Side-chain swaps in a nanobody modelled against a Selenomonas AP2 domain protein

The target, an AP2 domain protein from Selenomonas, has the sequence MMYEDEVGTVYYVAPDGKSAKGRLRYSVYYADQGQTPEVLIGAYPTKKDALDRLEAWARLYDWQRIE

The starting binder, a 126-residue nanobody, has the sequence QVQLVESGGGPVEAGGSLRLSCAASGRIALIQLAAWFRQAPGKEREFLSVLTVLDGTASIADSVKGRFTMSRDPAKITVYLQMNGLKPEDTAVYYCAALYSDDLSIASRAEAYNDWGQGTQVTVSS

Modelled complex:
Amino acid sequence: MMYEDEVGTVYYVAPDGKSAKGRLRYSVYYADQGQTPEVLIGAYPTKKDALDRLEAWARLYDWQRIE
Amino acid sequence: QVQLVESGGGPVEAGGSLRLSCAASGRIALIQLAAWFRQAPGKEREFLSVLTVLDGTASIADSVKGRFTMSRDPAKITVYLQMNGLKPEDTAVYYCAALYSDDLSIASRAEAYNDWGQGTQVTVSS
């Protein structure tokens, strides 16, 4: 699941470190075309938490789903 | 990486109202909390209000609760401060600020904020 804004920045969820118990954490990332991805917001305990956040932002700013 | 511009300040008589605006540009998706502060001459910046950008909920400092409200335009990247019942002690430069974290426990600390506007002057005459 990936979103794109009007200027071509893409937004997606990916792993971002681990909890103290060793479970993967997840963040919402952004990447401008040709640039290294950076964390927008996170890290969340589950992929679903991060995906829910991504979809809320996409709805707020009317980003376009591209995957 | 966010630019903030306040507007709507000016002179106003005691008991009057003003609505301040803060327009954001640049990488606005970074903004998780938006806040208003003010600074009167010779004083430290005072926290007034904070809004969670994603859901639009706001908190108002006790000193101005009942007179000031904070909101956002759901279709635009603009936040507002509605100020009613203005008093001479409200005279200050009013600042909009953006925080790249959604941690409300630090929202009243001016030093936590990532970006600041240049401010807009509010002058309340008696």
């Amino acid at each position: 699941m990936m979103y794109e804004d009007e200027v071509g920045t893409v937004y997606y969820v990916a792993p971002d470190g681990k909890s103290a118990k060793g479970r993967l954490r997840y963040s919402v990332y952004y990447a401008d075309q040709g640039q290294t991805p950076e964390v927008l917001i996170g890290a969340y305990p589950t992929k679903k938490d991060a995906l829910d956040r991504l979809e809320a932002w996409a709805r707020l700013y009317d980003w376009q789903r591209i995957e | 990486q966010v630019q903030l511009v306040e507007s709507g300040g000016g002179p106003v008589e005691a008991g009057g109202s003003l609505r301040l605006s803060c327009a954001a540009s640049g990488r606005i998706a970074l903004i998780q909390l938006a806040a208003w502060f003010r600074q009167a001459p010779g004083k430290e910046r005072e926290f007034l209000s904070v809004l969670t950008v994603l859901d639009g909920t706001a908190s108002i400092a006790d000193s101005v609760k009942g007179r000031f409200t904070m909101s956002r335009d759901p279709a635009k990247i603009t936040v507002y401060l509605q100020m009613n019942g203005l008093k001479p002690e409200d005279t200050a430069v009013y600042y909009c600020a953006a925080l790249y974290s959604d941690d409300l426990s630090i929202a009243s600390r001016a030093e936590a904020y990532n970006d600041w506007g240049q401010g807009t002057q509010v002058t309340v005459s008696s």

Residues are numbered sequentially along each chain, without an antibody numbering scheme. All structures and binding outcomes here are computed, and none has been tested by experiment.

The site combines the target's helical R53, A56, W57 and Y61, strand residues Y30, L40 and I41, and loop residues D32 and W63. In the binder's CDR1, R27 lies against target Y30 and forms a salt bridge with D32, I28 rests on Y61, A29 on L40 and W63, L30 on Y30 and L40, and Q32 on I41 and W57. From CDR2, V53 and L54 meet target W57, with L54 also reaching R53 and A56. Framework I77 touches target Y61, and D102 in CDR3 pairs with target R53. Each mutant is compared with the parent sequence, meaning the best design up to that point.

If A29F/L99S is applied to the binder, predicted binding goes down sharply. The mutant has no reliable pose, so the fate of the contacts from position 29 to target L40 and W63 is unknown. Binder L99 has no steady target contact, but serine there could disturb the support for CDR3.

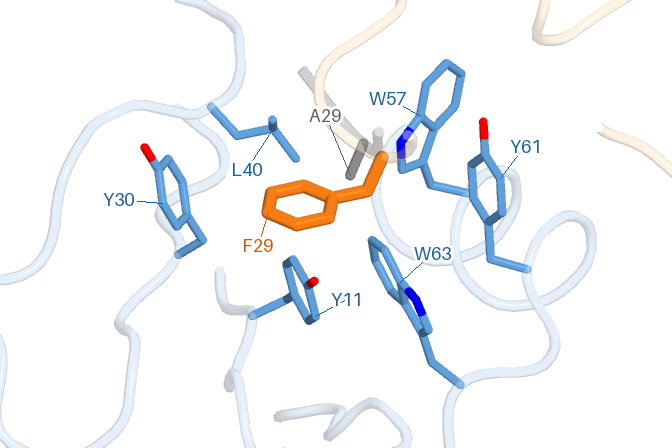
A29F is shown among target Y11, Y30, L40, W57, Y61 and W63, with the old side chain gray, the new one orange and target residues blue. The close-ups each come from a single predicted structure, whose polar contacts are dashed; some don't hold up in repeat predictions, and the text doesn't count them.

With I28M/D102W introduced, modelled affinity falls steeply. Binder I28 rests on target Y61 in the parent, and D102 pairs with target R53. Methionine is more flexible than isoleucine and tryptophan cannot form the salt bridge, either of which might explain why no dependable pose emerges.

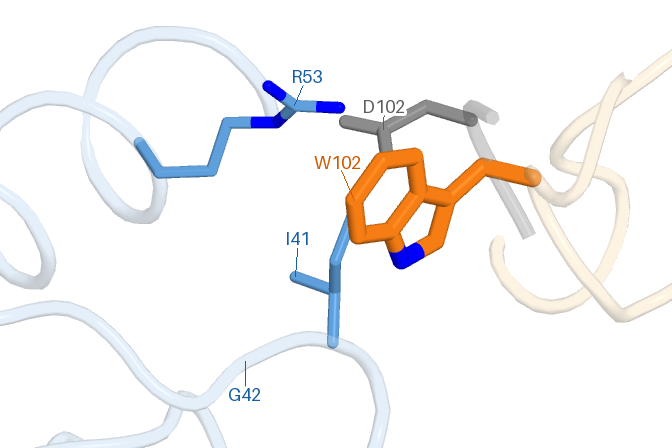
D102W is shown near target I41, G42 and R53.

Judged against the parent sequence, A29F/A58T confers greatly improved predicted binding. Where alanine reaches only target L40 and W63, F29 also packs against Y11, Y30 and Y61, and its backbone hydrogen-bonds to W57. The phenyl ring appears to fill a largely aromatic pocket. Binder I28 gains a backbone hydrogen bond to target Y61, while R27, L30 and L54 lose their packing on target Y30, L40 and A56, respectively.

Position 58 in CDR2 has no steady contact before or after, so F29 is the likelier contributor, although neither swap is tested alone. On that reading, L99S probably accounts for the earlier loss with A29F. Both new swaps enter the parent sequence.

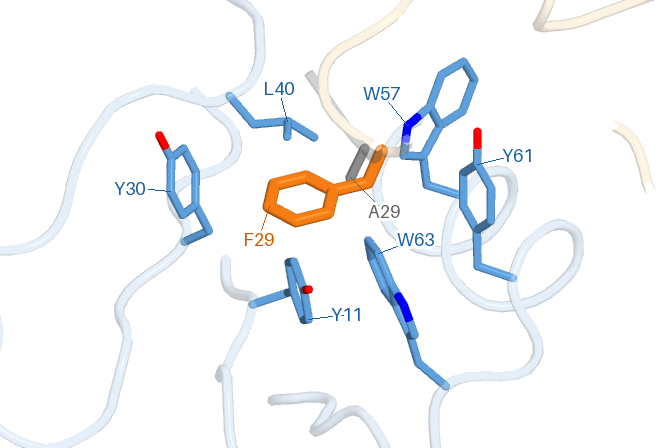
A29F is shown surrounded by target Y11, Y30, L40, W57, Y61 and W63.

The computed verdict on F29Y/Q32M is much reduced binding, with no trustworthy pose. Tyrosine adds a hydroxyl that the pocket around F29 may not accommodate. Methionine, meanwhile, cannot reproduce the hydrogen bond to target R53 that binder Q32 makes in this parent, alongside its packing on I41 and W57.

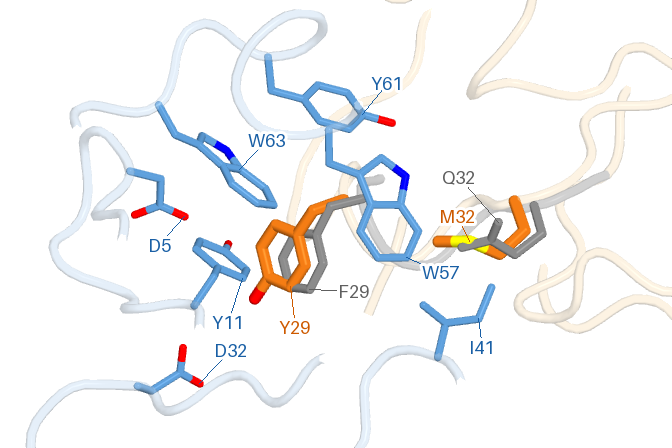
F29Y and Q32M are shown with target D5, Y11, D32, I41, W57, Y61 and W63.

With F29I/V53Y in place, the binder is predicted to underperform the parent by a wide margin. I29 keeps target L40, Y61 and W63 but loses Y11, Y30 and the bond to W57, suggesting that a branched aliphatic side chain fills the pocket incompletely. Binder Y53 gives up valine's packing on target W57 and only grazes L60 and Y61. Binder I28 also loses its hold on target Y61, and the contacts regained by R27 and L54 evidently do not compensate.

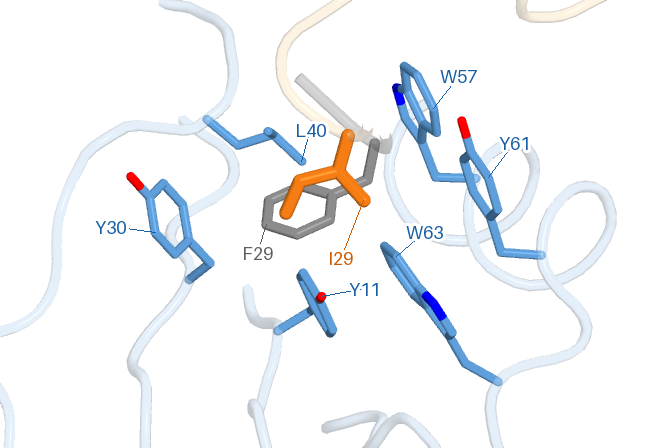
F29I is shown among target Y11, Y30, L40, W57, Y61 and W63.

The F29Y/L54Q/Y100M/D102E mutant is computed to be strongly detrimental and has no credible pose. Besides adding the hydroxyl at 29, it puts a polar amide where binder L54 lies on target R53 and W57, and replaces Y100, which only brushes target L40 and I41. Glutamate keeps the charge that pairs with target R53, at a longer reach. The four effects cannot be separated.

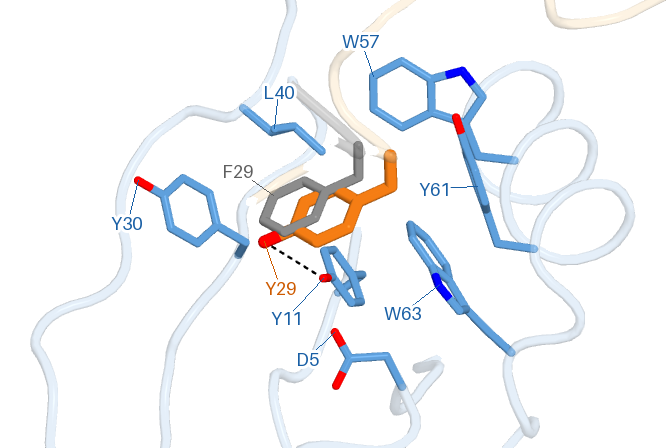
F29Y is shown with target D5, Y11, Y30, L40, W57, Y61 and W63.

If I28M/F29L is applied, binding is expected to drop markedly, and the binder cannot be placed with confidence. Both positions stay hydrophobic, which suggests that shape matters too. Leucine lacks the flat face that F29 offers the pocket, and methionine may sit less firmly than I28 on target Y61.

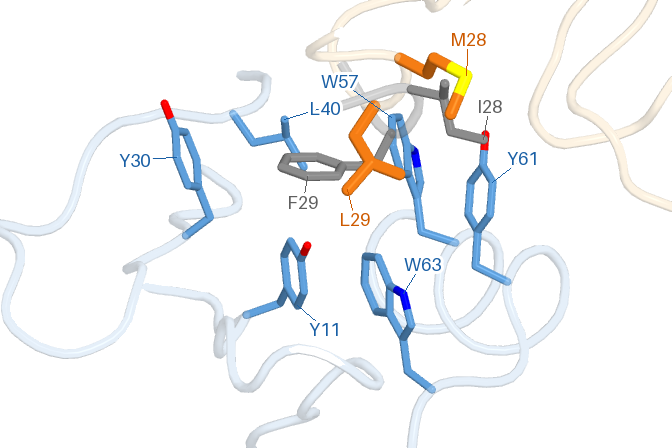
F29L and I28M are shown beside target Y11, Y30, L40, W57, Y61 and W63.

With R27M/F29I/L54F/D102A introduced, predicted affinity falls far below the parent's. The swaps remove the binder's charges opposite target D32 and R53, take the ring from the pocket and add bulk beside target W57. Any of these could underlie the lack of a settled pose.

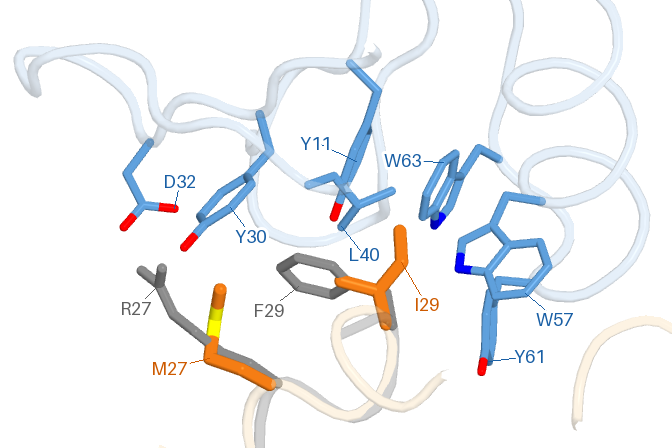
F29I and R27M, laid onto the earlier design's pose, are shown with target Y11, Y30, D32, L40, W57, Y61 and W63.

Relative to the parent, R27H/L33N/A112G/N114D confers improved binding in the prediction. Binder H27 trades arginine's salt bridge with target D32 for a hydrogen bond and packs on target Y30, so the imidazole plausibly suits both neighbours. Binder L30 regains target L40, while L54 loses target R53. Positions 33 in CDR1 and 112 and 114 in CDR3 make no steady contact but could influence loop conformation, so histidine cannot take sole credit. All four swaps are carried forward.

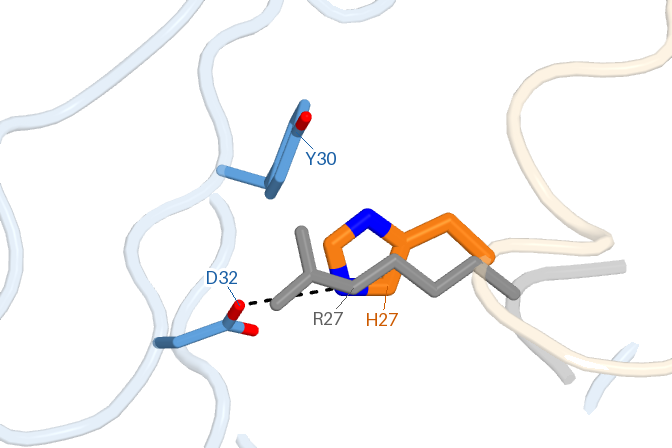
R27H is shown next to target Y30 and D32.

The modelled verdict on H27R/F29A/A34L/Y100R is greatly reduced binding. Binder R27 retains target Y30 and restores the salt bridge with D32, but A29 touches only target W63, losing the rest of the pocket and the bond to W57. Binder L34 makes no steady contact, R100 merely skims target L40 and I41, and L54 picks up target A56. The emptied pocket is the most plausible cause.

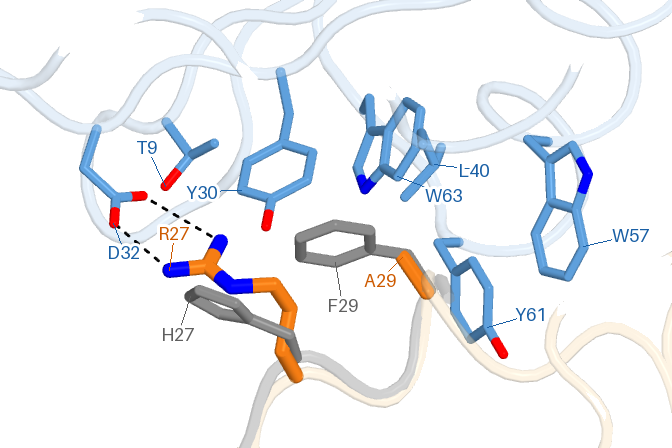
F29A and H27R are shown with target T9, Y30, D32, L40, W57, Y61 and W63.

With I28P/F29L in place, the binder appears in the model to fall well short of the parent, and its pose is uncertain. Proline constrains the CDR1 backbone where I28 meets target Y61, while leucine again removes the neighbouring ring from its pocket.

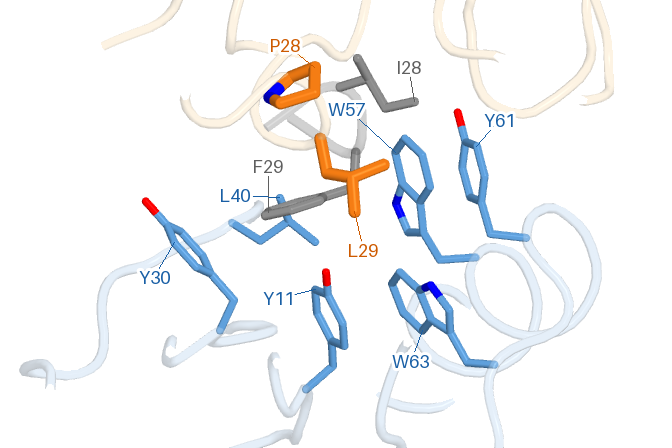
F29L and I28P are shown among target Y11, Y30, L40, W57, Y61 and W63.

The H27Y/L54Q mutant is predicted to be highly detrimental, with no reliable pose even though F29 remains. Tyrosine may be too long to engage target Y30 and D32 as histidine does, and glutamine offers a less hydrophobic partner for target W57 than leucine.

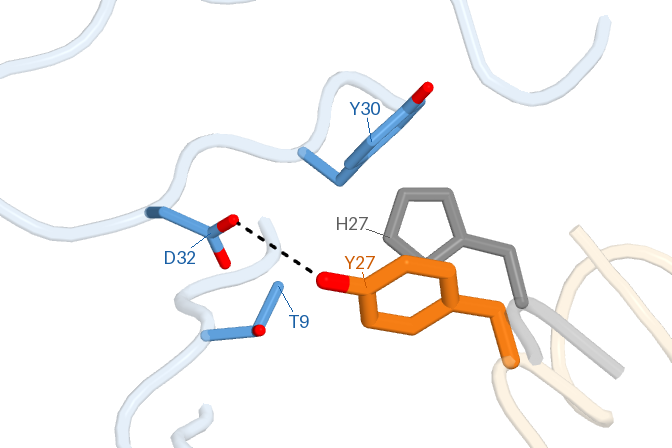
H27Y is shown near target T9, Y30 and D32.

If F29L/I31P/V53I/S101R is applied, computed binding goes down heavily and no convincing pose is found. Binder I31 and S101 only lightly touch target W57 and I41, respectively, but proline may distort CDR1 and arginine adds a large charged group. These changes accompany the loss of the F29 ring and extra bulk where binder V53 meets target W57.

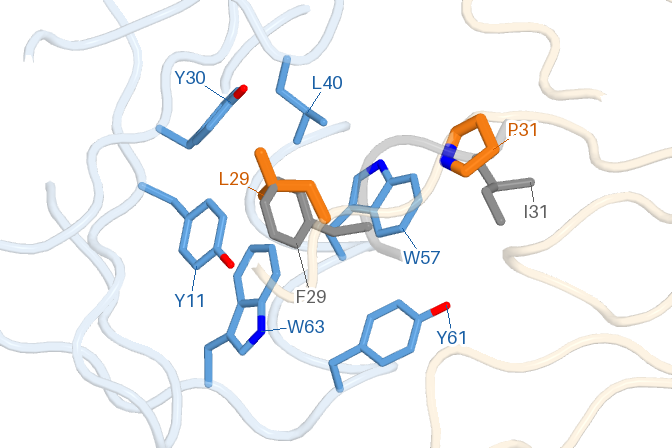
F29L and I31P are shown with target Y11, Y30, L40, W57, Y61 and W63.

With L54D/D102S introduced, expected affinity falls substantially, and the placement is unresolved. Aspartate puts a charge where leucine covers target W57, and serine removes the acidic partner of target R53. The new acid at binder position 54 seemingly cannot replace the one lost from CDR3.

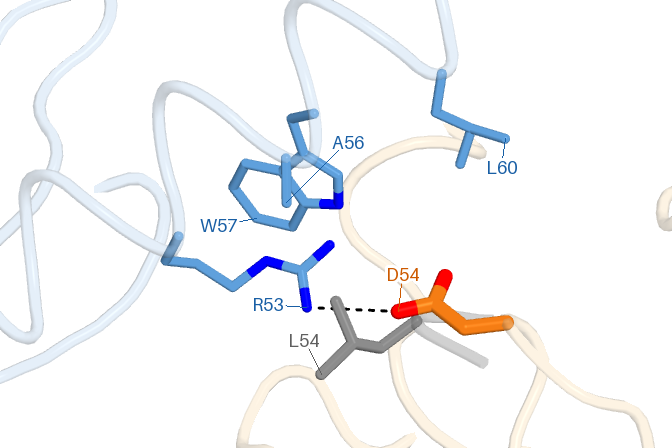
L54D is shown beside target R53, A56, W57 and L60.

Judged against the parent, I28V/I31L confers much weaker predicted binding, without a dependable pose. Valine shortens the side chain resting on target Y61, and leucine shifts the branching of one that scarcely meets target W57. The contacts do not readily explain so large a loss from such conservative swaps.

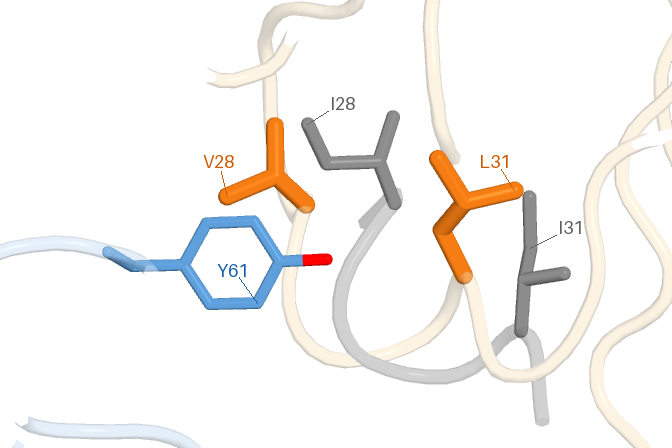
I28V and I31L are shown with target Y61.

The verdict on F29N/L54Y is a large reduction in modelled binding, with no secure placement. Asparagine offers a small polar amide to the hydrophobic pocket that F29 fills, and tyrosine may crowd the spot where binder L54 meets target W57.

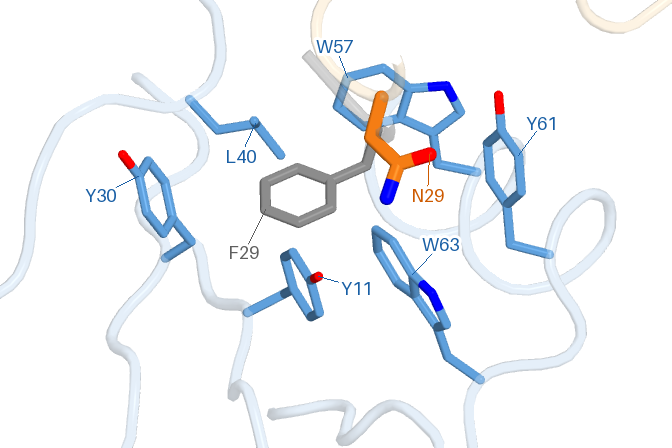
F29N is shown among target Y11, Y30, L40, W57, Y61 and W63.

With F29I/L30V/L54F/D102L in place, the binder is expected to perform far worse than the parent, and no pose is well supported. The swaps shrink the two CDR1 residues that share target Y30 and L40, enlarge a partner of W57 and abolish the salt bridge to R53. Hydrophobicity alone appears insufficient.

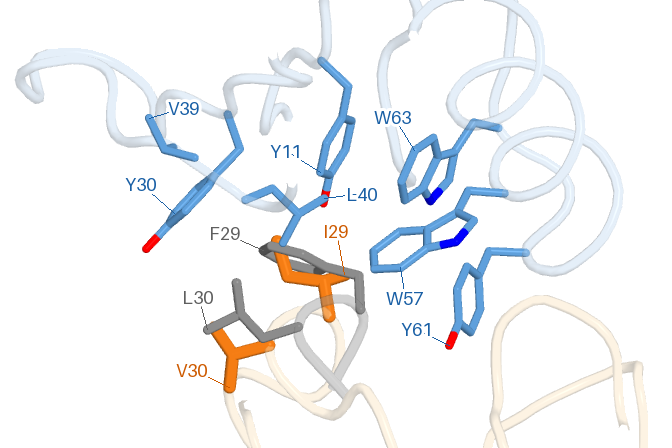
F29I and L30V are shown with target Y11, Y30, V39, L40, W57, Y61 and W63.

The L54I/D102T mutant is computed to be severely detrimental and lacks a reliable pose. Isoleucine changes only the branching of the side chain on target W57, whereas threonine removes the charge opposite target R53. The lost salt bridge is a reasonable suspect, though neither swap is isolated.

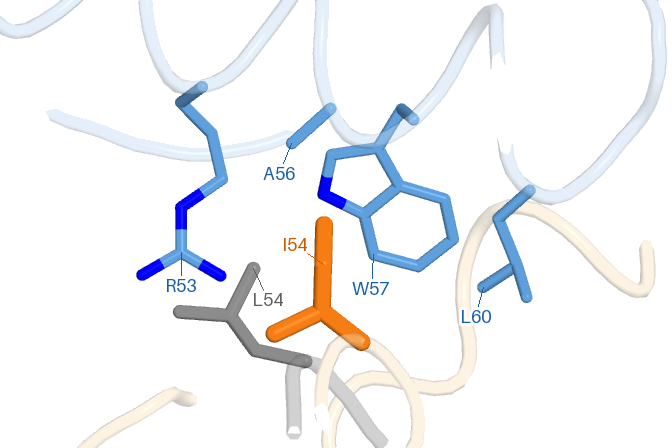
L54I is shown beside target R53, A56, W57 and L60.

The best design carries R27H/A29F/L33N/A58T/A112G/N114D and is predicted to bind far better than the start, through a confidently modelled interface. Its sequence is QVQLVESGGGPVEAGGSLRLSCAASGHIFLIQNAAWFRQAPGKEREFLSVLTVLDGTTSIADSVKGRFTMSRDPAKITVYLQMNGLKPEDTAVYYCAALYSDDLSIASRAEGYDDWGQGTQVTVSS

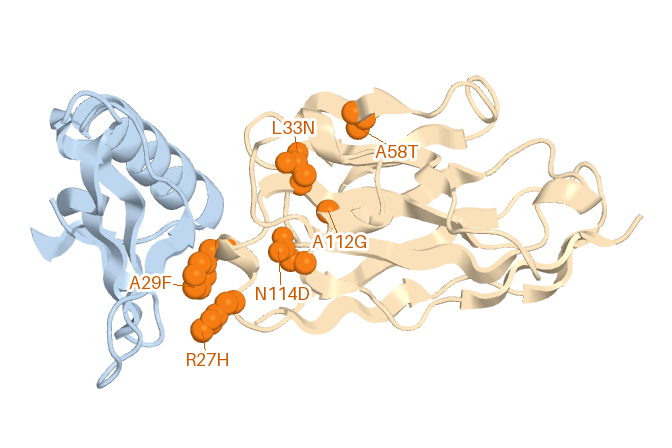
The whole final complex is shown with the target pale blue, the binder pale orange and side chains that differ from the start as orange spheres.

For this target, the predictions favor an interface carried mainly by CDR1, with phenylalanine at binder position 29 filling the pocket of target Y11, Y30, L40, Y61 and W63. Beside it they favor histidine at 27 for target Y30 and D32, isoleucine at 28 for Y61, leucine at 30 for Y30 and L40, and glutamine at 32 to pack on I41 and W57 and hydrogen-bond to R53. Modest aliphatic side chains, binder V53 and L54, cover target W57, framework I77 adds to the contact with Y61, and aspartate at 102 pairs with R53.

The predictions disfavor smaller, aliphatic or hydroxyl-bearing replacements for binder F29, prolines at 28 and 31, polar or aromatic residues at 54, and any tested replacement of D102. Because every mutant combines several swaps, these preferences remain inferences about individual positions.